Side-chain substitutions in a minibinder against a YugN-like protein

The target is a YugN-like family protein from Priestia.

Target sequence: MKFEYAKFDSLKVDLDLLDEIMHQFGLVRAGQWDYERVTYDRKFEFQRDTFYLRVQGHAISGDVGGRHAVIHLMTPLLGKHYYPHGVEYGDGEYFPPSLVEQCEKILTQIKSQLETVQL

Starting minibinder sequence: SRYRYWNRYRKPYRVLLLITQFMKNAEKRREFIRRFREFLDEVAEEEEEEEEEEDEEEILDEFEEFFLEAAEELGEVSKEKVREIVEEVRQ

Structure prediction before any mutation:
Amino acid sequence: MKFEYAKFDSLKVDLDLLDEIMHQFGLVRAGQWDYERVTYDRKFEFQRDTFYLRVQGHAISGDVGGRHAVIHLMTPLLGKHYYPHGVEYGDGEYFPPSLVEQCEKILTQIKSQLETVQL
Amino acid sequence: SRYRYWNRYRKPYRVLLLITQFMKNAEKRREFIRRFREFLDEVAEEEEEEEEEEDEEEILDEFEEFFLEAAEELGEVSKEKVREIVEEVRQ
Repeated sequence: MKFEYAKFDSLKVDLDLLDEIMHQFGLVRAGQWDYERVTYDRKFEFQRDTFYLRVQGHAISGDVGGRHAVIHLMTPLLGKHYYPHGVEYGDGEYFPPSLVEQCEKILTQIKSQLETVQL
Repeated sequence: SRYRYWNRYRKPYRVLLLITQFMKNAEKRREFIRRFREFLDEVAEEEEEEEEEEDEEEILDEFEEFFLEAAEELGEVSKEKVREIVEEVRQ
């Protein structure tokens, strides 16, 4: 599912500040396999299912491997892990309402900090 | 080397985040961040050229001087608040 109401797609942030903020909220950055994109994930266990809150962005200045990259954030996603196939982020998947609410609260807090330091 | 770079300068970035929370003027916050990035470039380039690495406390001391000067010039956060924030992060 997409969190369109979070309005992350207007945010442009220094990569190093972005990393610090995301870390504070438990979103772990994927390994550096793309010089233009970053992906942050936070894992949730709910009953027998595994879910991921995902925030992605792309470099609009500099590159992910260098100093002073500026990241333009994208709309956050919530996905369900289907063993062994992977995580589904598409529409039409059922997500527990309490998990969605928890993710919305986390995203609101993240956005507040990102807005303070955005470029 | 980016993970080593990040760990090395993490405390200065934490101070920067806390300082910006006390700044109300958005244009001055962006200028503070811009100056921080320039200063970080200078510190990082100097360390790359030297054979001897400074420890995290020495690095934070250099950044404290930067923070105090920037706060005085931009006027949105007091030097006293900056010293408090640096000491909190030094823990």

All structures and changes in binding described here are predicted, not measured.

The first variant makes the substitution L16M in the binder's first helix, where Leu16 rests against target Leu17. It ranks worse, so the starting sequence remains the working design. No reliable bound structure emerges, leaving no contacts to explain the result.

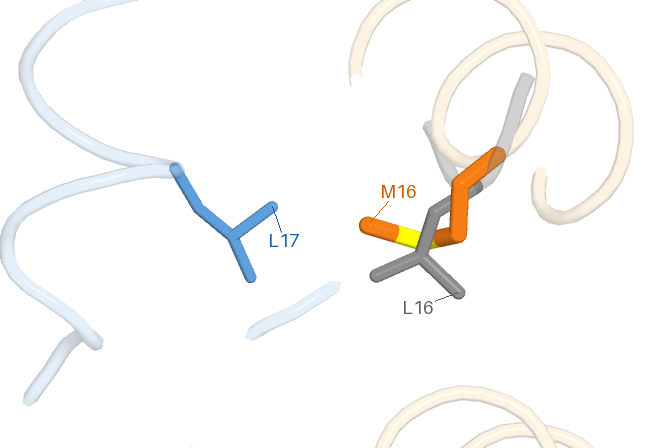
L16M beside target Leu17, with the old side chain in gray, the new one in orange and the target in blue. The close-ups each come from a single predicted structure, whose polar contacts are dashed; some don't hold up in repeat predictions, and the text doesn't count them.

Next, Y5R replaces a first-helix tyrosine lying against target Asp16 and Arg67, while E50S changes a second-helix residue with no lasting target contact. Predicted affinity stays about level, and neither is kept. Binder Arg5 still touches target Arg67, but brings like charges together.

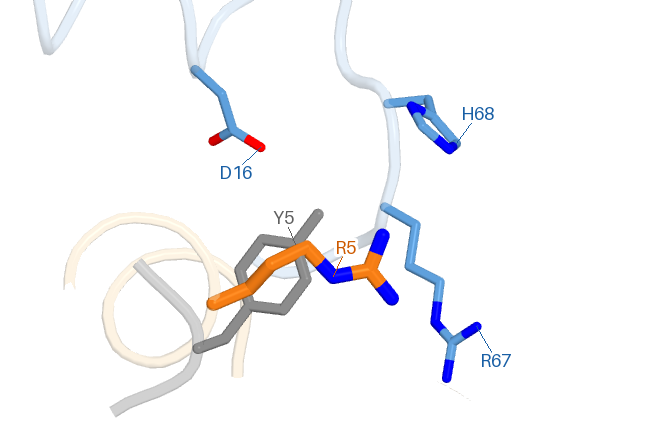
Y5R with target Asp16, Arg67 and His68.

Y5R alone replaces the same tyrosine, and the ranking again hardly moves. The arginine sits by target Arg67 and gives up Asp16, which suggests that the tyrosine's contacts contribute little.

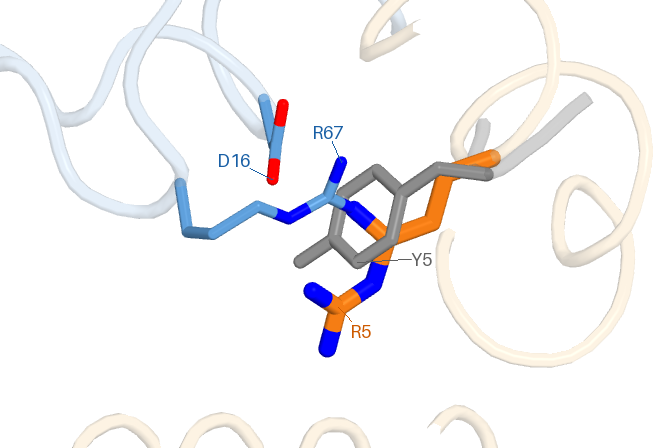
Y5R with target Asp16 and Arg67.

Y5R is then paired with W6Y, at a neighboring tryptophan that leans on target Asp19. This variant ranks about the same and is set aside. Neither new side chain holds a contact with the target, so both original rings appear dispensable.

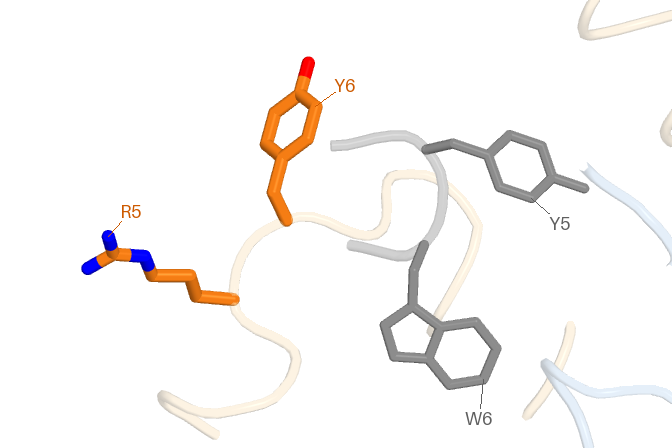
W6Y and Y5R, with the old binder overlaid on the new pose and no target residue near enough to draw.

E72D shortens a third-helix glutamate that has no regular partner on the target. Predicted affinity is essentially unchanged, and the working design stands. The aspartate finds no partner either, as expected outside the interface.

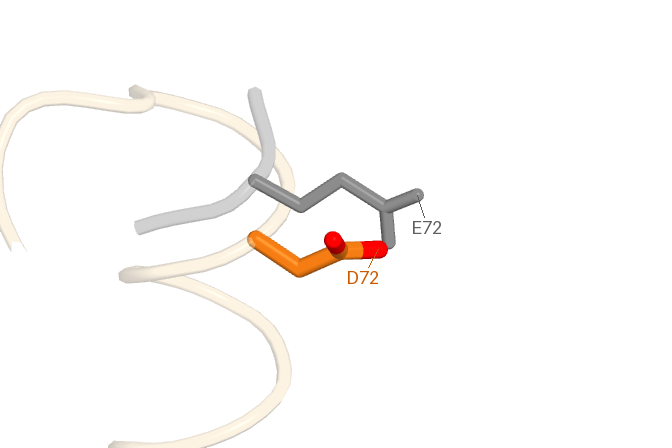
E72D, with no target residue near enough to draw.

W6R replaces the tryptophan at target Asp19, and L40Y enlarges a second-helix leucine that makes no lasting target contact. Predicted affinity rises, and both enter the working design. Binder Arg6 forms a salt bridge with target Asp16, despite lying near target Arg29, and binder Tyr40 reaches target Arg67 and His68. Charge pairing, the added aromatic surface or both could account for the gain.

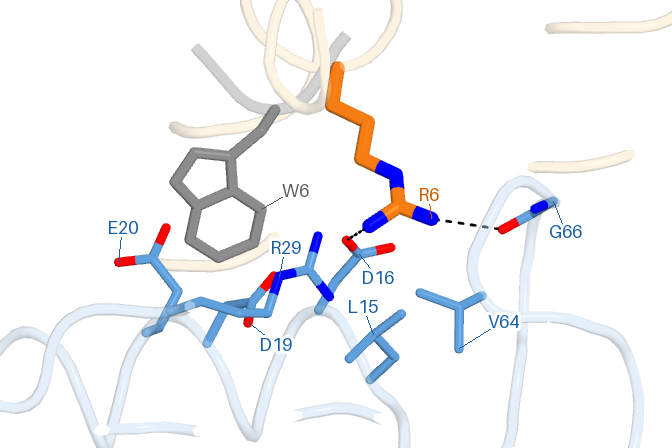
W6R among target residues including Asp16, Asp19 and Arg29.

R6W restores tryptophan in place of the arginine paired with target Asp16, while R30Q changes a second-helix arginine resting on target Leu119. The variant ranks worse. Binder Trp6 has no stable contact, and although Gln30 hydrogen-bonds to the backbone of target Gln118, binder Ile33 loses target Leu119. Either substitution may be responsible.

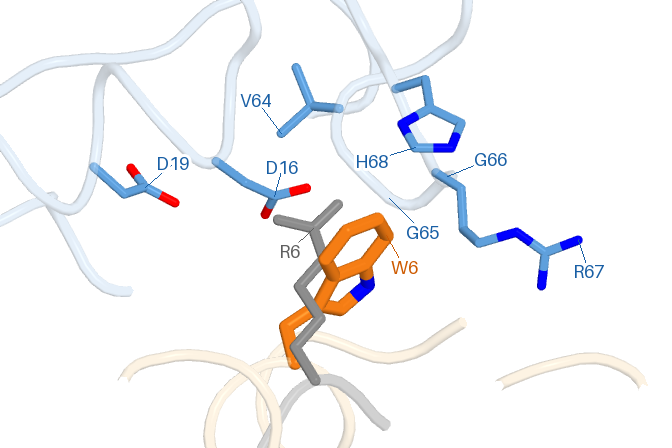
R6W with nearby target residues, including Asp16, Asp19 and Gly66.

In the second helix, R29W replaces an arginine that hydrogen-bonds to the backbone of target Thr116. Predicted affinity falls. The tryptophan lies against target Leu17 and Val117, but binder Ile33 loses those same partners. The large ring seems to displace existing packing while sacrificing a hydrogen bond.

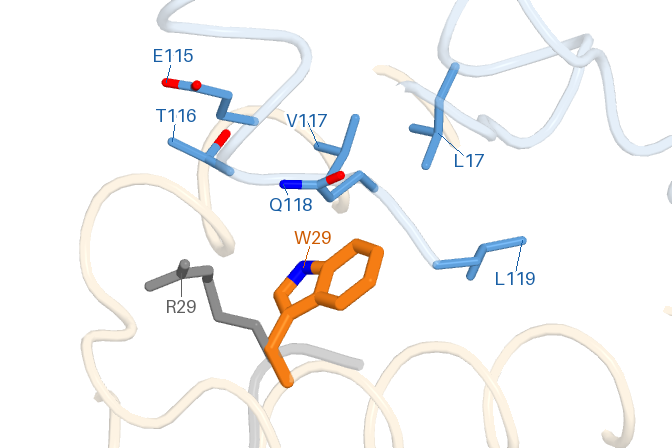
R29W with target Leu17 and the stretch from Glu115 to Leu119.

Y5S and R37S come together. Binder Tyr5 now has no persistent contact, whereas Arg37, in the second helix, forms a salt bridge with target Asp14 and backbone hydrogen bonds with target His68. The pair ranks worse. Binder Ser5 makes no lasting contact, and Ser37 keeps a hydrogen bond to His68 but loses Asp14. Losing the arginine's reach and charge is the likelier cause, though it is not tested alone.

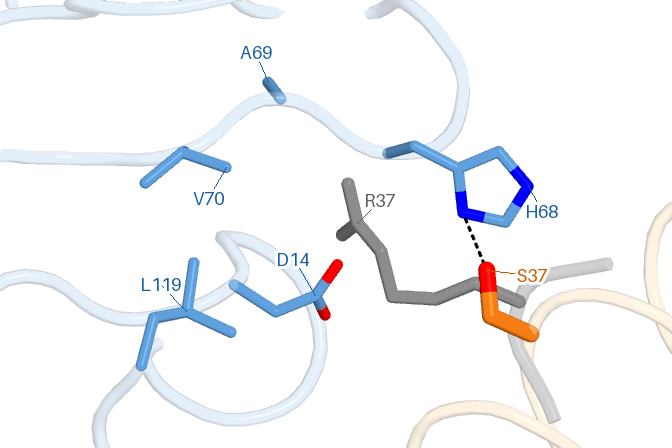
R37S with target residues including Asp14 and His68.

Y5R, at that same unengaged position, accompanies Y13F, at a first-helix tyrosine that hydrogen-bonds to target Asp16 and lies against Asp16 and Leu17. Predicted affinity falls. Binder Arg5 finds no steady partner, and Phe13 preserves the ring contacts without the hydrogen bond. Since Y5R made little difference earlier, the missing hydroxyl is the probable cause.

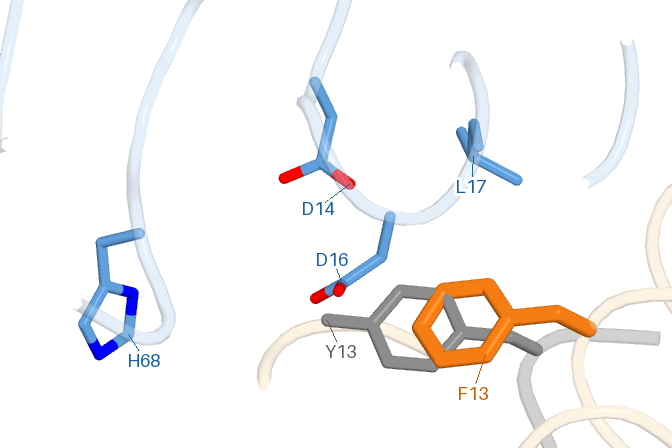
Y13F with target Asp14, Asp16, Leu17 and His68.

R2Y replaces a loop arginine close to the like charge of target Arg29, and Y40Q replaces the ring against target Arg67 and His68. The ranking holds roughly steady, and neither is adopted. Binder Tyr2 hydrogen-bonds to target Asp19 and Arg29, and Gln40 keeps the ring's partners, but binder Glu48 loses its salt bridge to Arg67. Gains and losses may cancel.

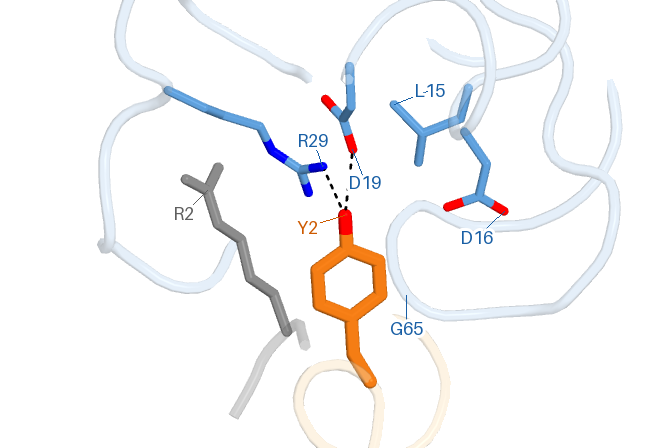
R2Y with target residues including Asp19, Arg29 and Gly65.

R6E reverses the charge facing target Asp16, while I33F enlarges a second-helix isoleucine nestled among target Leu17, Val117 and Leu119. Predicted affinity falls sharply. The complex cannot be modelled with confidence, so repulsion from Asp16 and crowding of the nonpolar patch remain conjectures.

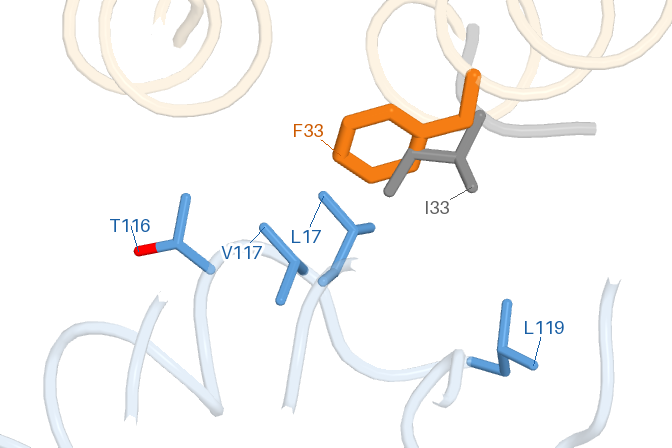
I33F with target Leu17, Thr116, Val117 and Leu119.

R30Q alone alters the arginine resting on target Leu119, and it ranks worse. The glutamine only grazes target Gln118 and Leu119, and binder Ile33 again loses Leu119. Arginine's longer side chain probably helps hold the end of the target chain against the binder.

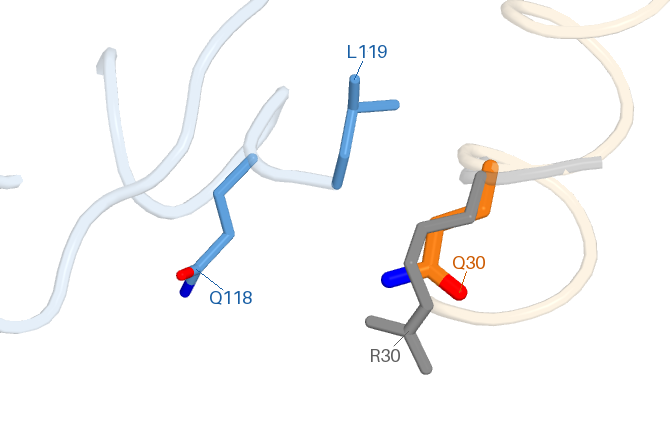
R30Q with target Gln118 and Leu119.

R6Y replaces the arginine bridging to target Asp16, and T20V changes a first-helix threonine touching target Val117. Together they rank worse. Binder Val20 meets target Thr116 instead, while Tyr6 holds no contact. The lost salt bridge is a plausible cause, although the valine may contribute.

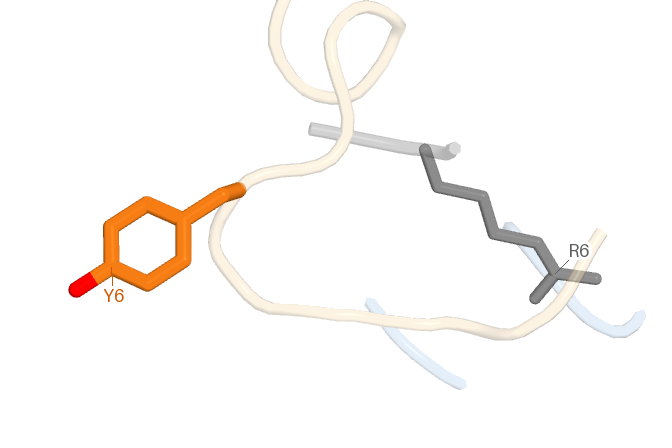
R6Y, with the old binder overlaid on the new pose and no target residue near enough to draw.

R14L, in the first helix, and E45D, in the second, replace residues that only brush target Glu20 and Arg67, respectively. Predicted affinity rises, and the working design takes both. Binder Asp45 forms a salt bridge with Arg67, Leu14 lightly touches target Gln24, and binder Arg10 settles against Glu20. The shorter acid may place its charge better, but the two contributions cannot be separated.

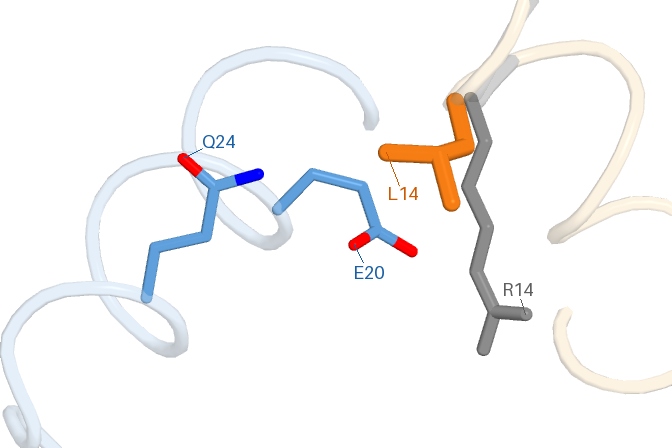
R14L with target Glu20 and Gln24.

A44L and E48D change second-helix residues that each make glancing contact with target Arg67. The result ranks worse. Binder Leu44 now presses on Arg67 and Asp48 pairs with its charge, yet binder Tyr40 loses its contact there and binder Arg10 no longer lies against target Glu20. The new partners for Arg67 may simply compete with an existing one.

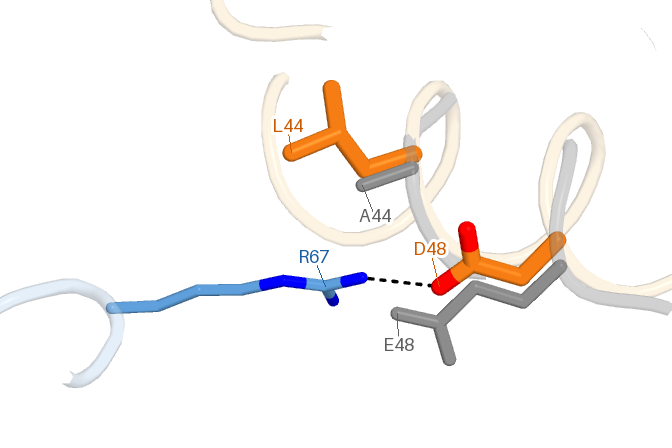
E48D and A44L with target Arg67.

L17I changes a first-helix leucine that touches target Ile21. It ranks better and joins the working design. Binder Ile17 lies against target Leu17 and Glu20 instead. Elsewhere, binder Tyr3 gains a hydrogen bond to the backbone of target Gly65, and binder Thr20 leaves target Val117. Because leucine and isoleucine are isomers, the benefit likely comes from shape, with the branch sitting nearer the backbone.

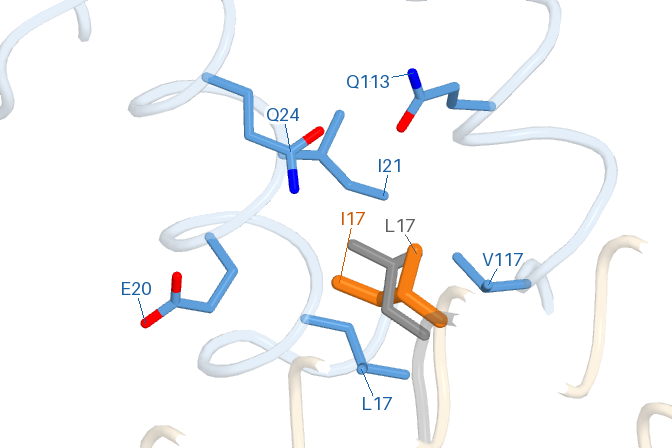
L17I with target residues including Leu17, Glu20 and Ile21.

R6W and Y13F alter two partners of target Asp16: binder Arg6, which now also hydrogen-bonds to the backbone of target Gly66, and binder Tyr13. The variant ranks far worse. Both new rings touch Asp16, but the salt bridge and both residues' hydrogen bonds are gone. Covering a carboxylate while removing its polar partners is probably costly.

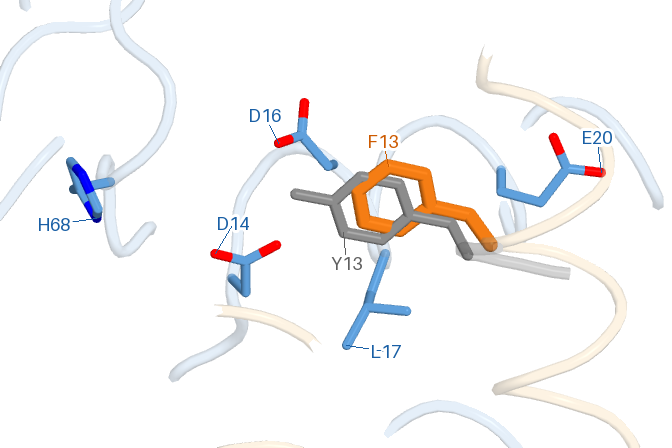
Y13F with target residues including Asp16 and Leu17.

The best design overall carries W6R, R14L, L17I, L40Y and E45D. It ranks far better than the start, and its interface is predicted with confidence.

Final sequence: SRYRYRNRYRKPYLVLILITQFMKNAEKRREFIRRFREFYDEVADEEEEEEEEEDEEEILDEFEEFFLEAAEELGEVSKEKVREIVEEVRQ

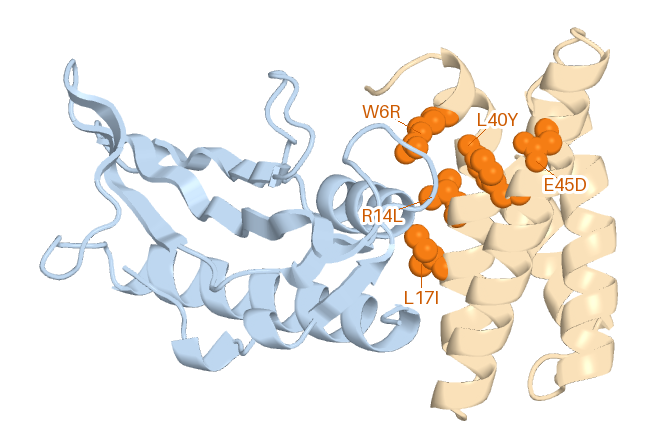
The whole final complex, with the target in pale blue, the binder in pale orange and the side chains that differ from the start as orange spheres.

The predictions favor a binder that meets this target's acidic residues with positive charges and hydrogen-bond donors. Target Asp16 is best served by arginine at binder position 6 and tyrosine at 13, while binder Arg37, Arg10 and Arg2 pair with target Asp14, Glu20 and Asp19, respectively. Around target Arg67 and His68, the favored arrangement has aspartates at binder positions 41 and 45 and tyrosine at 40, though glutamine may also serve at 40.

The target's nonpolar Leu17, Val117 and Leu119 are best matched by branched aliphatic side chains, namely binder Leu16, Ile17 and Ile33. Beside these, the long arginines at binder positions 29 and 30 hold the backbone of target Thr116 and the surface of Leu119. Binder positions 5, 50 and 72 appear tolerant of the changes tried. The predictions disfavor stripping polar partners from target Asp16, shortening binder Arg30 or probably Arg37, and adding bulk where a neighboring side chain already makes the contact.